# Shaping an antibody interface against an H-NS family protein

The target, a member of the H-NS histone family from Pseudomonadota: MNLTQLLDEISKLDNATFVELTNQLSAQRQKRAQEIQAAAEQQIAVLTGGEAKAKGKRRPAAAKYVHPQSGQTWTGQGRQPKWFSEYLEKGGNEEDLKIK

The starting antibody Fv: VH: DVQLQESGPSLVKPSQTLSLTCSVTGDSITRSIWSWIRKFPGNRLEYMGYVFTSLLTSYNPSLKSRISITRDTSKNQYYLDLNSVTTEDTATYYCANVEGTYWGQGTLVTVSA VL: DIVLTQSPATLSVTPGNSVSLSCRASQSVDSFLHWYQQKSHESPRLLIKYASTLVSGIPSRFRGRGRGTRFRLSINSVETEDFGMYFCQQTMDNPRTFGGGTKLEIK

This is the structural model for those sequences.
């Protein structure tokens, strides 16, 4: 079915059913917005040290380290990121990665 | 003025296909989107899916590929086909419009050897 | 699937008293939550659509409220014709799902 055929079938719907269709499109839009928000919150948690859920409106810990090329950050808390471990394994100095 | 009436067998044997018809009177089926819902013993309701056109349907994933919902605009009817039934498919089957404002009376289908 | 948990399973009430039925969703359904009544030997009857919109022809003693994951159906001054099963349904996600129901019965 192409778009023209779909729009023709939609044009035949009674008003109550057309409204229901528009409400279902709104539900899909809201679901997509929720998924984008959740993905963004997960990325922010990765950048700010792994606080996956803040209850009681606790603020995430500030980043202490940054990768000089990728811009990935780490708070210094929790499990070391692979990029941090690899830098040290190659003989790098932790002070090179500190933000300031 | 819109009325829905389910029809079909009340007894189906395991492994067979359950086939039901919903006859719609009072308006053309092209003016709405049509669904099948079933109620199991113990008052559990399950939304099975809906049909808009022959090429645009939505099915409950739990029914996998064994469900088909189709319509025939010339007869003003739409249909449920459920393949490979088991006793767990014993339920009262309802046809309804997608917004839930019109329902058929429901038809009990028992799946038994 | 989005799971809808209705509580209590059974609610006994004397006609004239008011009741409140609960529906909780396993994830946000925003306002895409609807309430049905089903009496013995009848088809479901839509009461409330989109959490709080009363369907035409339904008595004003029925009121819905809620958003996100927590919803309630209130019946002010229960009448004898109100006894039966009540189901919530979400239409945010596929498959559409129903709650397990609350039986409203005479005390």
């Amino acid at each position: 079915m192409n778009l023209t055929q779909l729009l023709d079938e939609i044009s035949k719907l009674d008003n109550a059913t057309f409204v229901e269709l528009t409400n279902q499109l709104s539900a899909q839009r809201q679901k997509r917005a929720q998924e984008i928000q959740a993905a963004a919150e997960q990325q922010i948690a990765v950048l700010t040290g792994g606080e996956a859920k803040a209850k009681g409106k606790r603020r995430p810990a500030a980043a202490k380290y940054v990768h000089p090329q990728s811009g990935q950050t780490w708070t210094g808390q929790g499990r070391q990121p692979k990029w941090f471990s690899e830098y040290l394994e190659k003989g790098g100095n932790e002070e090179d990665l500190k933000i300031k | 003025d819109v009325q829905l009436q389910e029809s079909g067998p009340s007894l189906v044997k395991p492994s067979q296909t359950l086939s039901l018809t919903c006859s719609v009177t009072g308006d053309s089926i092209t003016r709405s989107i049509w669904s099948w819902i079933r109620k199991f013993p113990g008052n559990r309701l399950e939304y099975m899916g809906y049909v808009f056109t022959s090429l645009l349907t939505s099915y409950n994933p739990s029914l996998k590929s064994r469900i088909s919902i189709t319509r025939d605009t010339s007869k003003n009817q739409y249909y449920l086909d459920l393949n490979s039934v088991t006793t767990e498919d014993t339920a009262t089957y309802y046809c309804a419009n997608v917004e839930g404002t019109y329902w058929g009376q429901g038809t009990l289908v028992t799946v038994s050897a | 699937d989005i799971v809808l948990t209705q509580s209590p399973a059974t609610l006994s009430v004397t006609p004239g008293n008011s009741v409140s039925l609960s529906c909780r969703a396993s994830q946000s359904v925003d306002s895409f939550l609807h309430w049905y009544q089903q009496k013995s030997h009848e088809s479901p009857r839509l009461l409330i659509k989109y959490a709080s919109t009363l369907v035409s022809g339904i008595p004003s003693r029925f009121r819905g409220r809620g958003r996100g994951t927590r919803f309630r159906l209130s019946i002010n001054s229960v009448e004898t014709e109100d006894f039966g099963m009540y189901f919530c349904q979400q239409t945010m996600d596929n498959p559409r799902t129903f709650g397990g129901g609350t039986k409203l019965e005479i005390k």

The site is largely helical and runs from target Met1 to Gln34. The heavy chain covers its earlier part, including hydrophobic Ile10 and Leu13 and acidic Glu9 and Asp14. Both chains reach Glu20, and the light chain continues past Asn23, Gln24 and Ala27 to Gln30 and Lys31.

All structures and rankings here are computed predictions, not measurements. Residues are numbered sequentially along each chain. Each mutant is built on and compared with the baseline, the best design up to that point.

## 1. Heavy-chain T30V and R31P, light-chain D30W and Y50N

This mutant ranks far lower than the start and has no reliable pose. In the baseline, heavy-chain Arg31 makes a backbone hydrogen bond with target Asp14, and light-chain Tyr50 hydrogen-bonds to target Glu20 and Asn23. Proline restricts the backbone and asparagine has less reach than tyrosine, so either could be responsible.

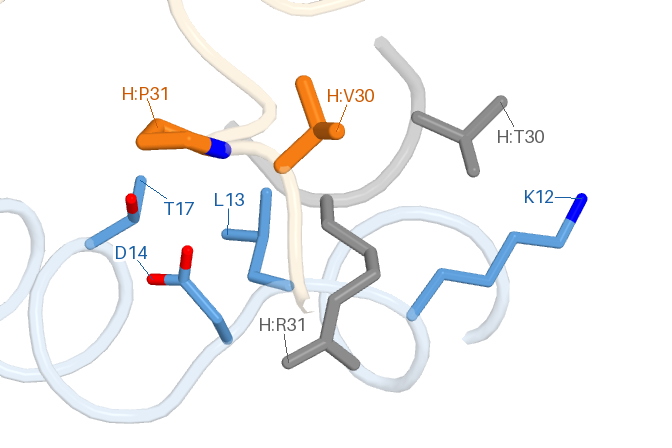
Heavy-chain R31P and T30V near target Lys12, Leu13, Asp14 and Thr17, with old side chains gray, new ones orange and the target's residues blue. Throughout, dashed lines are the polar contacts of just the one model drawn; a bond that most other predictions lack is treated as absent in the text.

## 2. Heavy-chain L55D and E99R

The pair ranks higher and becomes the baseline. Heavy-chain Glu99 in CDR-H3 lay against target Glu20 and near Asp14, placing an acid among acids. Arg99 packs against target Ala16 and Glu20, plausibly relieving that repulsion, although no salt bridge appears. Heavy-chain Asp55 touches target Met1 as leucine did.

Elsewhere, light-chain Phe32 gains packing against target Asn23, while heavy-chain Ser32 loses its packing against Thr17 but keeps the hydrogen bond.

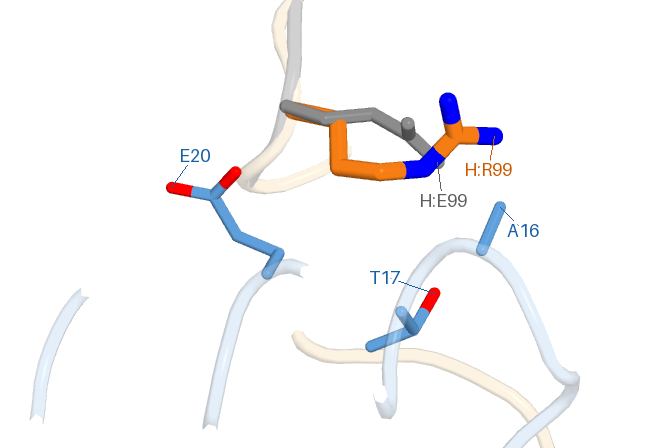
Heavy-chain E99R beside target Ala16, Thr17 and Glu20.

## 3. Light-chain D93S and R96F

The ranking is about the same, so the baseline stays. Both CDR-L3 changes give up a salt bridge. Ser93 hydrogen-bonds to target Lys31 instead, and Phe96 packs against target Gln24 where arginine paired with Glu20. The new contacts may compensate for the old, or the two changes may offset each other.

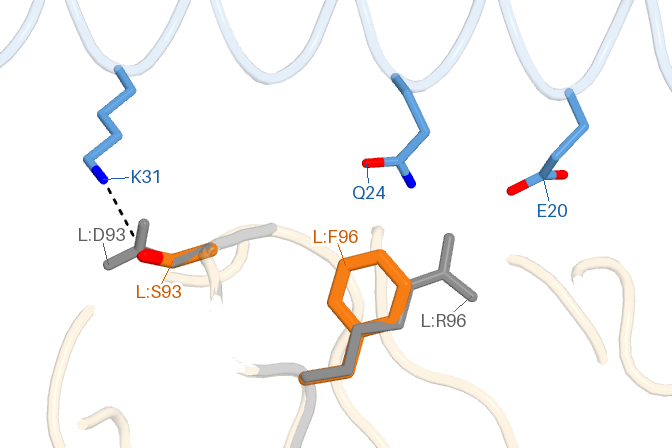
Light-chain R96F and D93S with target Glu20, Gln24 and Lys31.

## 4. Heavy-chain S58F, light-chain D30S, M92F and D93F

This combination ranks higher, and all four changes enter the baseline. Light-chain Phe92 keeps methionine's packing against target Ala27, Gln30 and Lys31 and adds a backbone hydrogen bond to Lys31. Phe93 loses the salt bridge but still packs against that lysine, whose long hydrocarbon stem can suit an aromatic ring.

Light-chain Ser30 retains the hydrogen bond to target Gln30 without aspartate's packing. Heavy-chain residue 58 makes no consistent target contact before or after. Better packing around Lys31 is a reasonable explanation, but no single change can be credited.

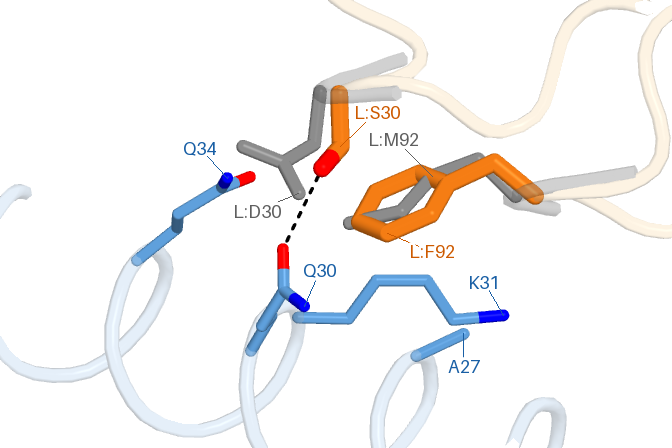
Light-chain M92F and D30S with target Ala27, Gln30, Lys31 and Gln34.

## 5. Light-chain S30T and Y50N

These changes rank far lower, and the Fv cannot be placed with confidence. Threonine keeps the hydroxyl that Ser30 offers target Gln30, though it adds a methyl group. Asparagine removes the CDR-L2 ring that lies against target Asn23 and may not reach Glu20. Y50N also appears in mutant 1, making it the likelier cause.

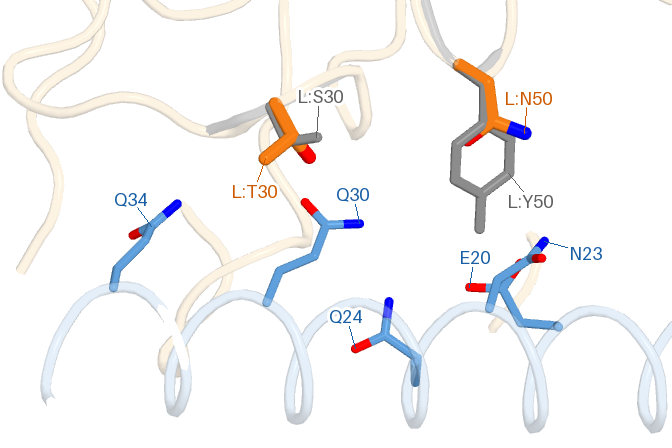
Light-chain Y50N and S30T near target Glu20, Asn23, Gln24, Gln30 and Gln34.

## 6. Heavy-chain S32G, I33A and F52Y, light-chain F92M

The mutant falls far down the ranking, with its pose unresolved. Heavy-chain Ser32 and Ile33 in CDR-H1 hold target Thr17 by hydrogen bonding and packing, and both side chains are cut back. Heavy-chain Phe52, which sits against target Glu9, Ile10 and Leu13, gains a hydroxyl. Light-chain Met92 was compatible with earlier poses, so suspicion falls on the heavy chain.

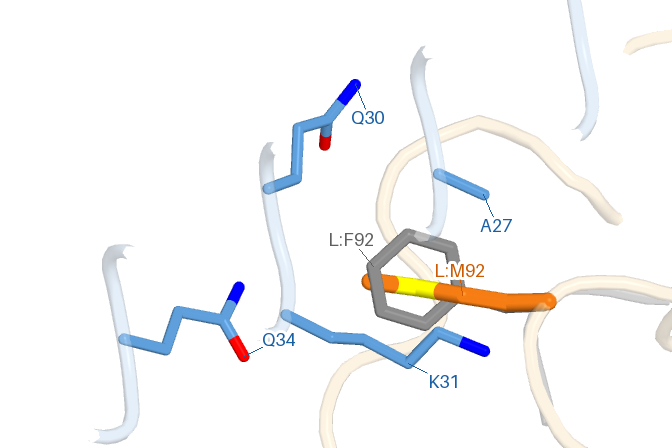
Light-chain F92M beside target Ala27, Gln30, Lys31 and Gln34.

## 7. Heavy-chain R31K, S32T and T53F, light-chain F93W

This set ranks far lower and yields no dependable complex. Heavy-chain Lys31 preserves the charge beside target Asp14, and Thr32 preserves the hydroxyl near Thr17. The other changes add bulk: heavy-chain Phe53 where threonine meets target Met1 and Glu9, and light-chain Trp93 at Lys31. Crowding is possible, but the baseline contacts do not identify the cause.

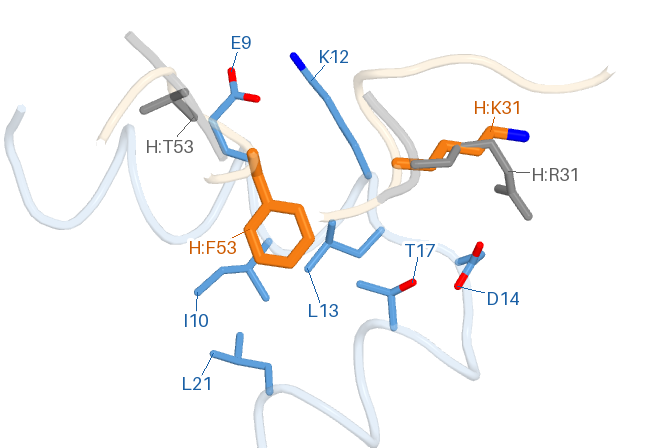
Heavy-chain T53F and R31K near target Glu9, Ile10, Lys12, Leu13, Asp14, Thr17 and Leu21.

## 8. Heavy-chain D27E and D55S

The rank is essentially unchanged, and neither change is kept. Glu27 still places a negative charge near target Asp14, so any repulsion presumably remains. Ser55 touches target Met1, as leucine and aspartate do, suggesting a tolerant position. Heavy-chain Thr30 gains packing against target Lys12 without evident benefit.

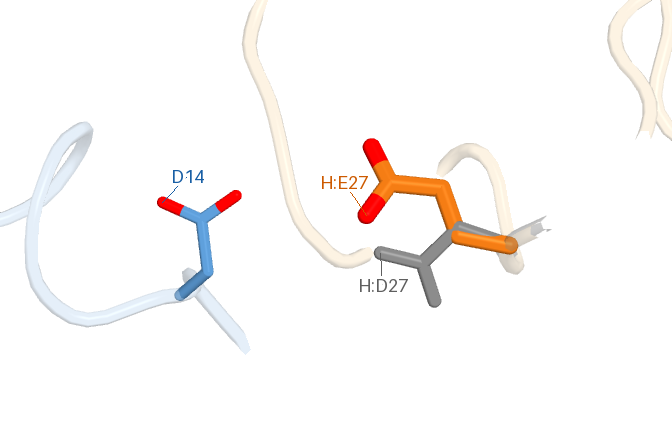
Heavy-chain D27E beside target Asp14.

## 9. Heavy-chain T30S, S32F and D55E, light-chain S30Y

A far lower rank follows, with no trustworthy pose. Two serines that hydrogen-bond to the target become large aromatics: heavy-chain Ser32 at target Thr17 and light-chain Ser30 at target Gln30. Those rings may not fit where a short polar side chain did. T30S and D55E are chemically milder, but are not tested separately.

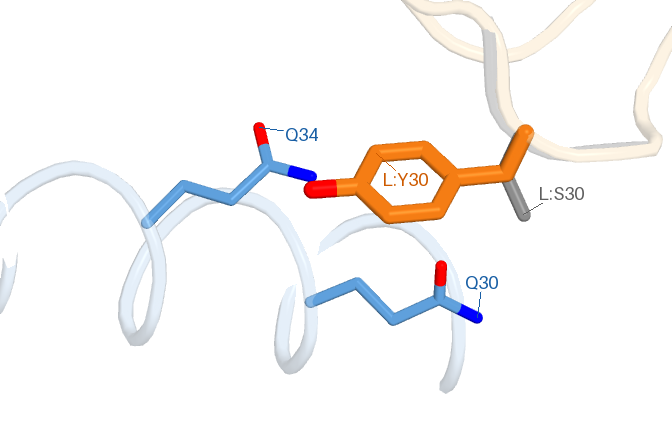
Light-chain S30Y near target Gln30 and Gln34.

## 10. Heavy-chain I33F, F52A and R99Y, light-chain Y50F

The result ranks far below the baseline, and its placement is uncertain. Heavy-chain Ala52 lacks the ring that covers target Ile10 and Leu13, Phe33 adds bulk at Thr17, and Tyr99 removes the positive charge beside Glu20. Light-chain Phe50 lacks tyrosine's hydrogen-bonding hydroxyl. Any of these could disrupt the fit.

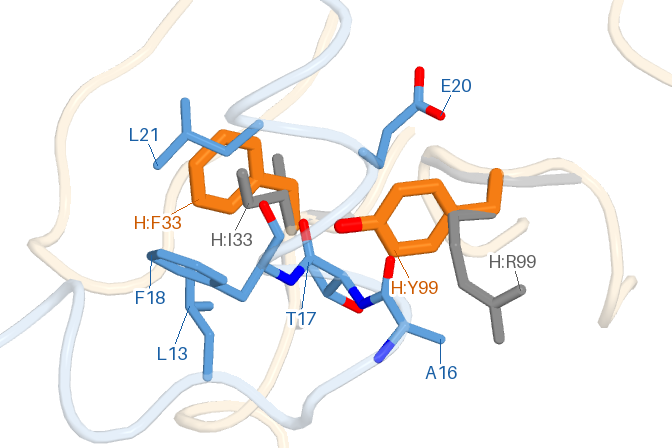
Heavy-chain R99Y and I33F near target Leu13, Ala16, Thr17, Phe18, Glu20 and Leu21.

## 11. Heavy-chain R99E and light-chain F93D

Restoring these two starting residues ranks lower, so the baseline holds. Heavy-chain Glu99 still packs against target Ala16 and Glu20 and adds a hydrogen bond to the Thr17 backbone. Light-chain Asp93 recovers its salt bridge with target Lys31, while neighbouring Phe92 loses its backbone hydrogen bond to Lys31 and gains packing against Gln34.

A recovered salt bridge therefore does not guarantee stronger predicted binding. The acid beside Glu20, the lost ring at Lys31, or both may outweigh it.

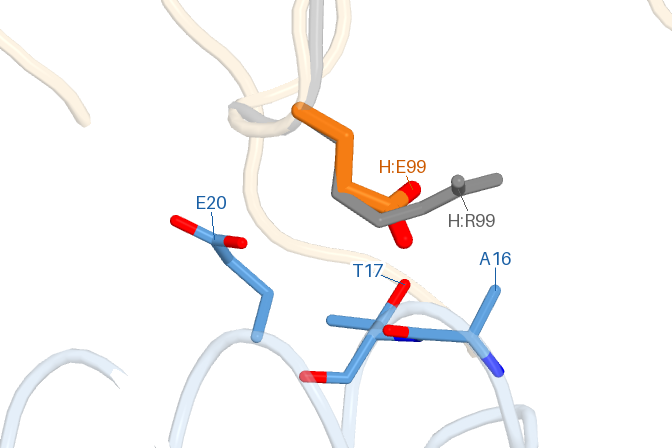
Heavy-chain R99E with target Ala16, Thr17 and Glu20.

## 12. Heavy-chain F52L, T53K and R99Y, light-chain S30L

This mutant ranks far lower, without a settled pose. Heavy-chain Leu52 remains hydrophobic but may cover target Ile10 and Leu13 less well than a flat ring. Lys53 could in principle pair with target Glu9, although heavy-chain framework Arg71 already does so. The charge at heavy-chain 99 and the hydroxyl at light-chain 30 are also lost, leaving the cause open.

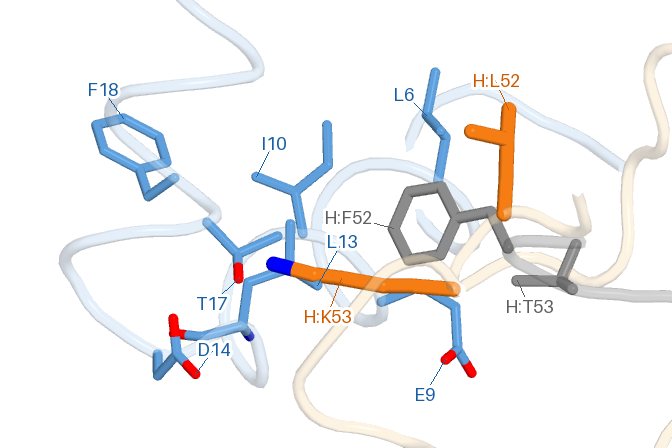
Heavy-chain F52L and T53K near target Leu6, Glu9, Ile10, Leu13, Asp14, Thr17 and Phe18.

## 13. Heavy-chain I33V, F52H and T53N, light-chain R96K

Together these rank far lower, and no convincing pose emerges. Heavy-chain His52 and Asn53 make CDR-H2 more polar where it meets target Met1, Ile10 and Leu13, and Val33 offers Thr17 less surface. Light-chain Lys96 might weaken the predicted pairing with target Glu20, but mutant 3 loses that salt bridge and holds its rank, which points toward the heavy chain.

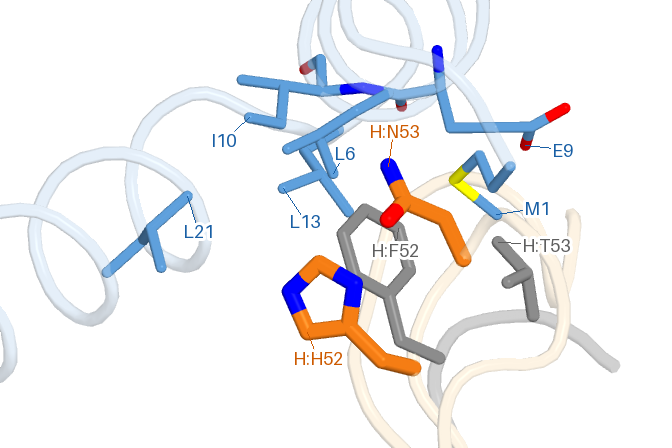
Heavy-chain F52H and T53N near target Met1, Leu6, Glu9, Ile10, Leu13 and Leu21.

## 14. Heavy-chain T30L, S32M, I33K and F52H

The design drops far below the baseline and lacks a credible pose. Met32 cannot supply serine's hydroxyl to target Thr17, and Lys33 puts a charge where isoleucine packed. Leu30 enlarges a residue that only grazes target Lys12 and Leu13. Every mutant replacing heavy-chain Phe52 ranks far lower, though always with other changes present.

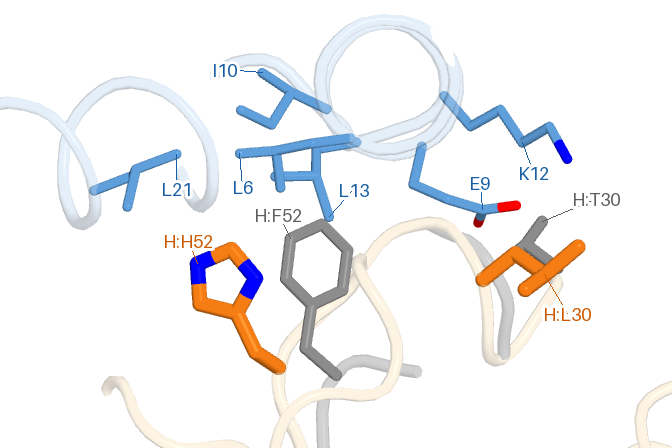
Heavy-chain T30L and F52H near target Leu6, Glu9, Ile10, Lys12, Leu13 and Leu21.

## 15. Heavy-chain T30Y and R31V

The pair ranks far lower, and its position on the target is undetermined. Tyr30 brings a large ring to a marginal contact with target Lys12 and Leu13. Val31 removes the positive side chain lying against target Asp14 and might disturb the backbone hydrogen bond there. Changes confined to this short stretch of CDR-H1 are enough to upset the prediction.

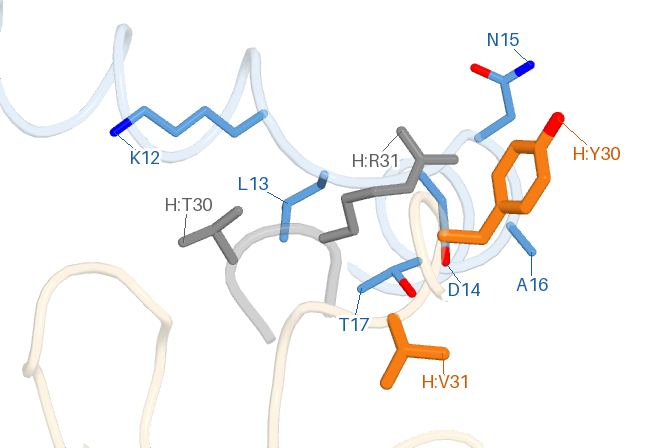
Heavy-chain T30Y and R31V near target Lys12, Leu13, Asp14, Asn15, Ala16 and Thr17.

## The resulting design

Mutant 4 is the best overall, carrying heavy-chain L55D, S58F and E99R with light-chain D30S, M92F and D93F. It ranks far higher than the start, and its predicted interface is moderately confident.

Its sequences: VH: DVQLQESGPSLVKPSQTLSLTCSVTGDSITRSIWSWIRKFPGNRLEYMGYVFTSDLTFYNPSLKSRISITRDTSKNQYYLDLNSVTTEDTATYYCANVRGTYWGQGTLVTVSA VL: DIVLTQSPATLSVTPGNSVSLSCRASQSVSSFLHWYQQKSHESPRLLIKYASTLVSGIPSRFRGRGRGTRFRLSINSVETEDFGMYFCQQTFFNPRTFGGGTKLEIK

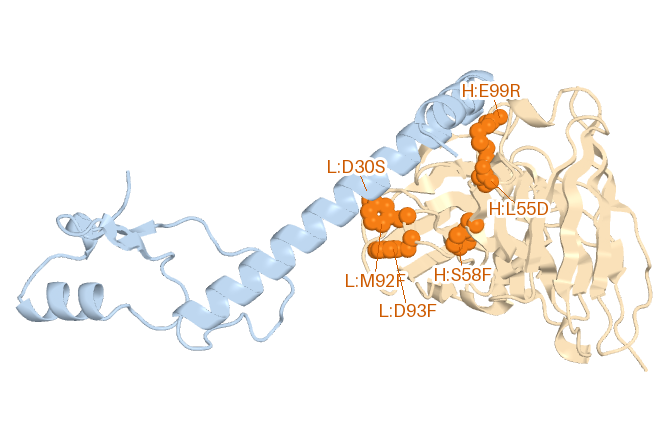
The final complex, with the target pale blue, the binder pale orange and side chains that differ from the start as orange spheres.

## What this target wants

On the heavy chain, the predictions favor hydrophobic Phe52 over target Ile10 and Leu13, compact Thr53 beside it, and Arg71 paired with Glu9. They favor Arg31 against target Asp14, small polar Ser32 and aliphatic Ile33 at Thr17, and arginine at 99 near Glu20. Position 55 appears tolerant.

On the light chain, they favor Tyr50, with its ring and hydroxyl, at target Glu20 and Asn23, a short hydrogen-bonding residue at 30, and phenylalanines at 92 and 93 around Lys31. The starting salt bridges from positions 93 and 96 appear replaceable.

The predictions argue against an acid at heavy-chain 99, remodelling heavy-chain 30–33 or 52–53, and replacing light-chain Tyr50. Because every mutant combines changes, these preferences remain inferences about individual positions.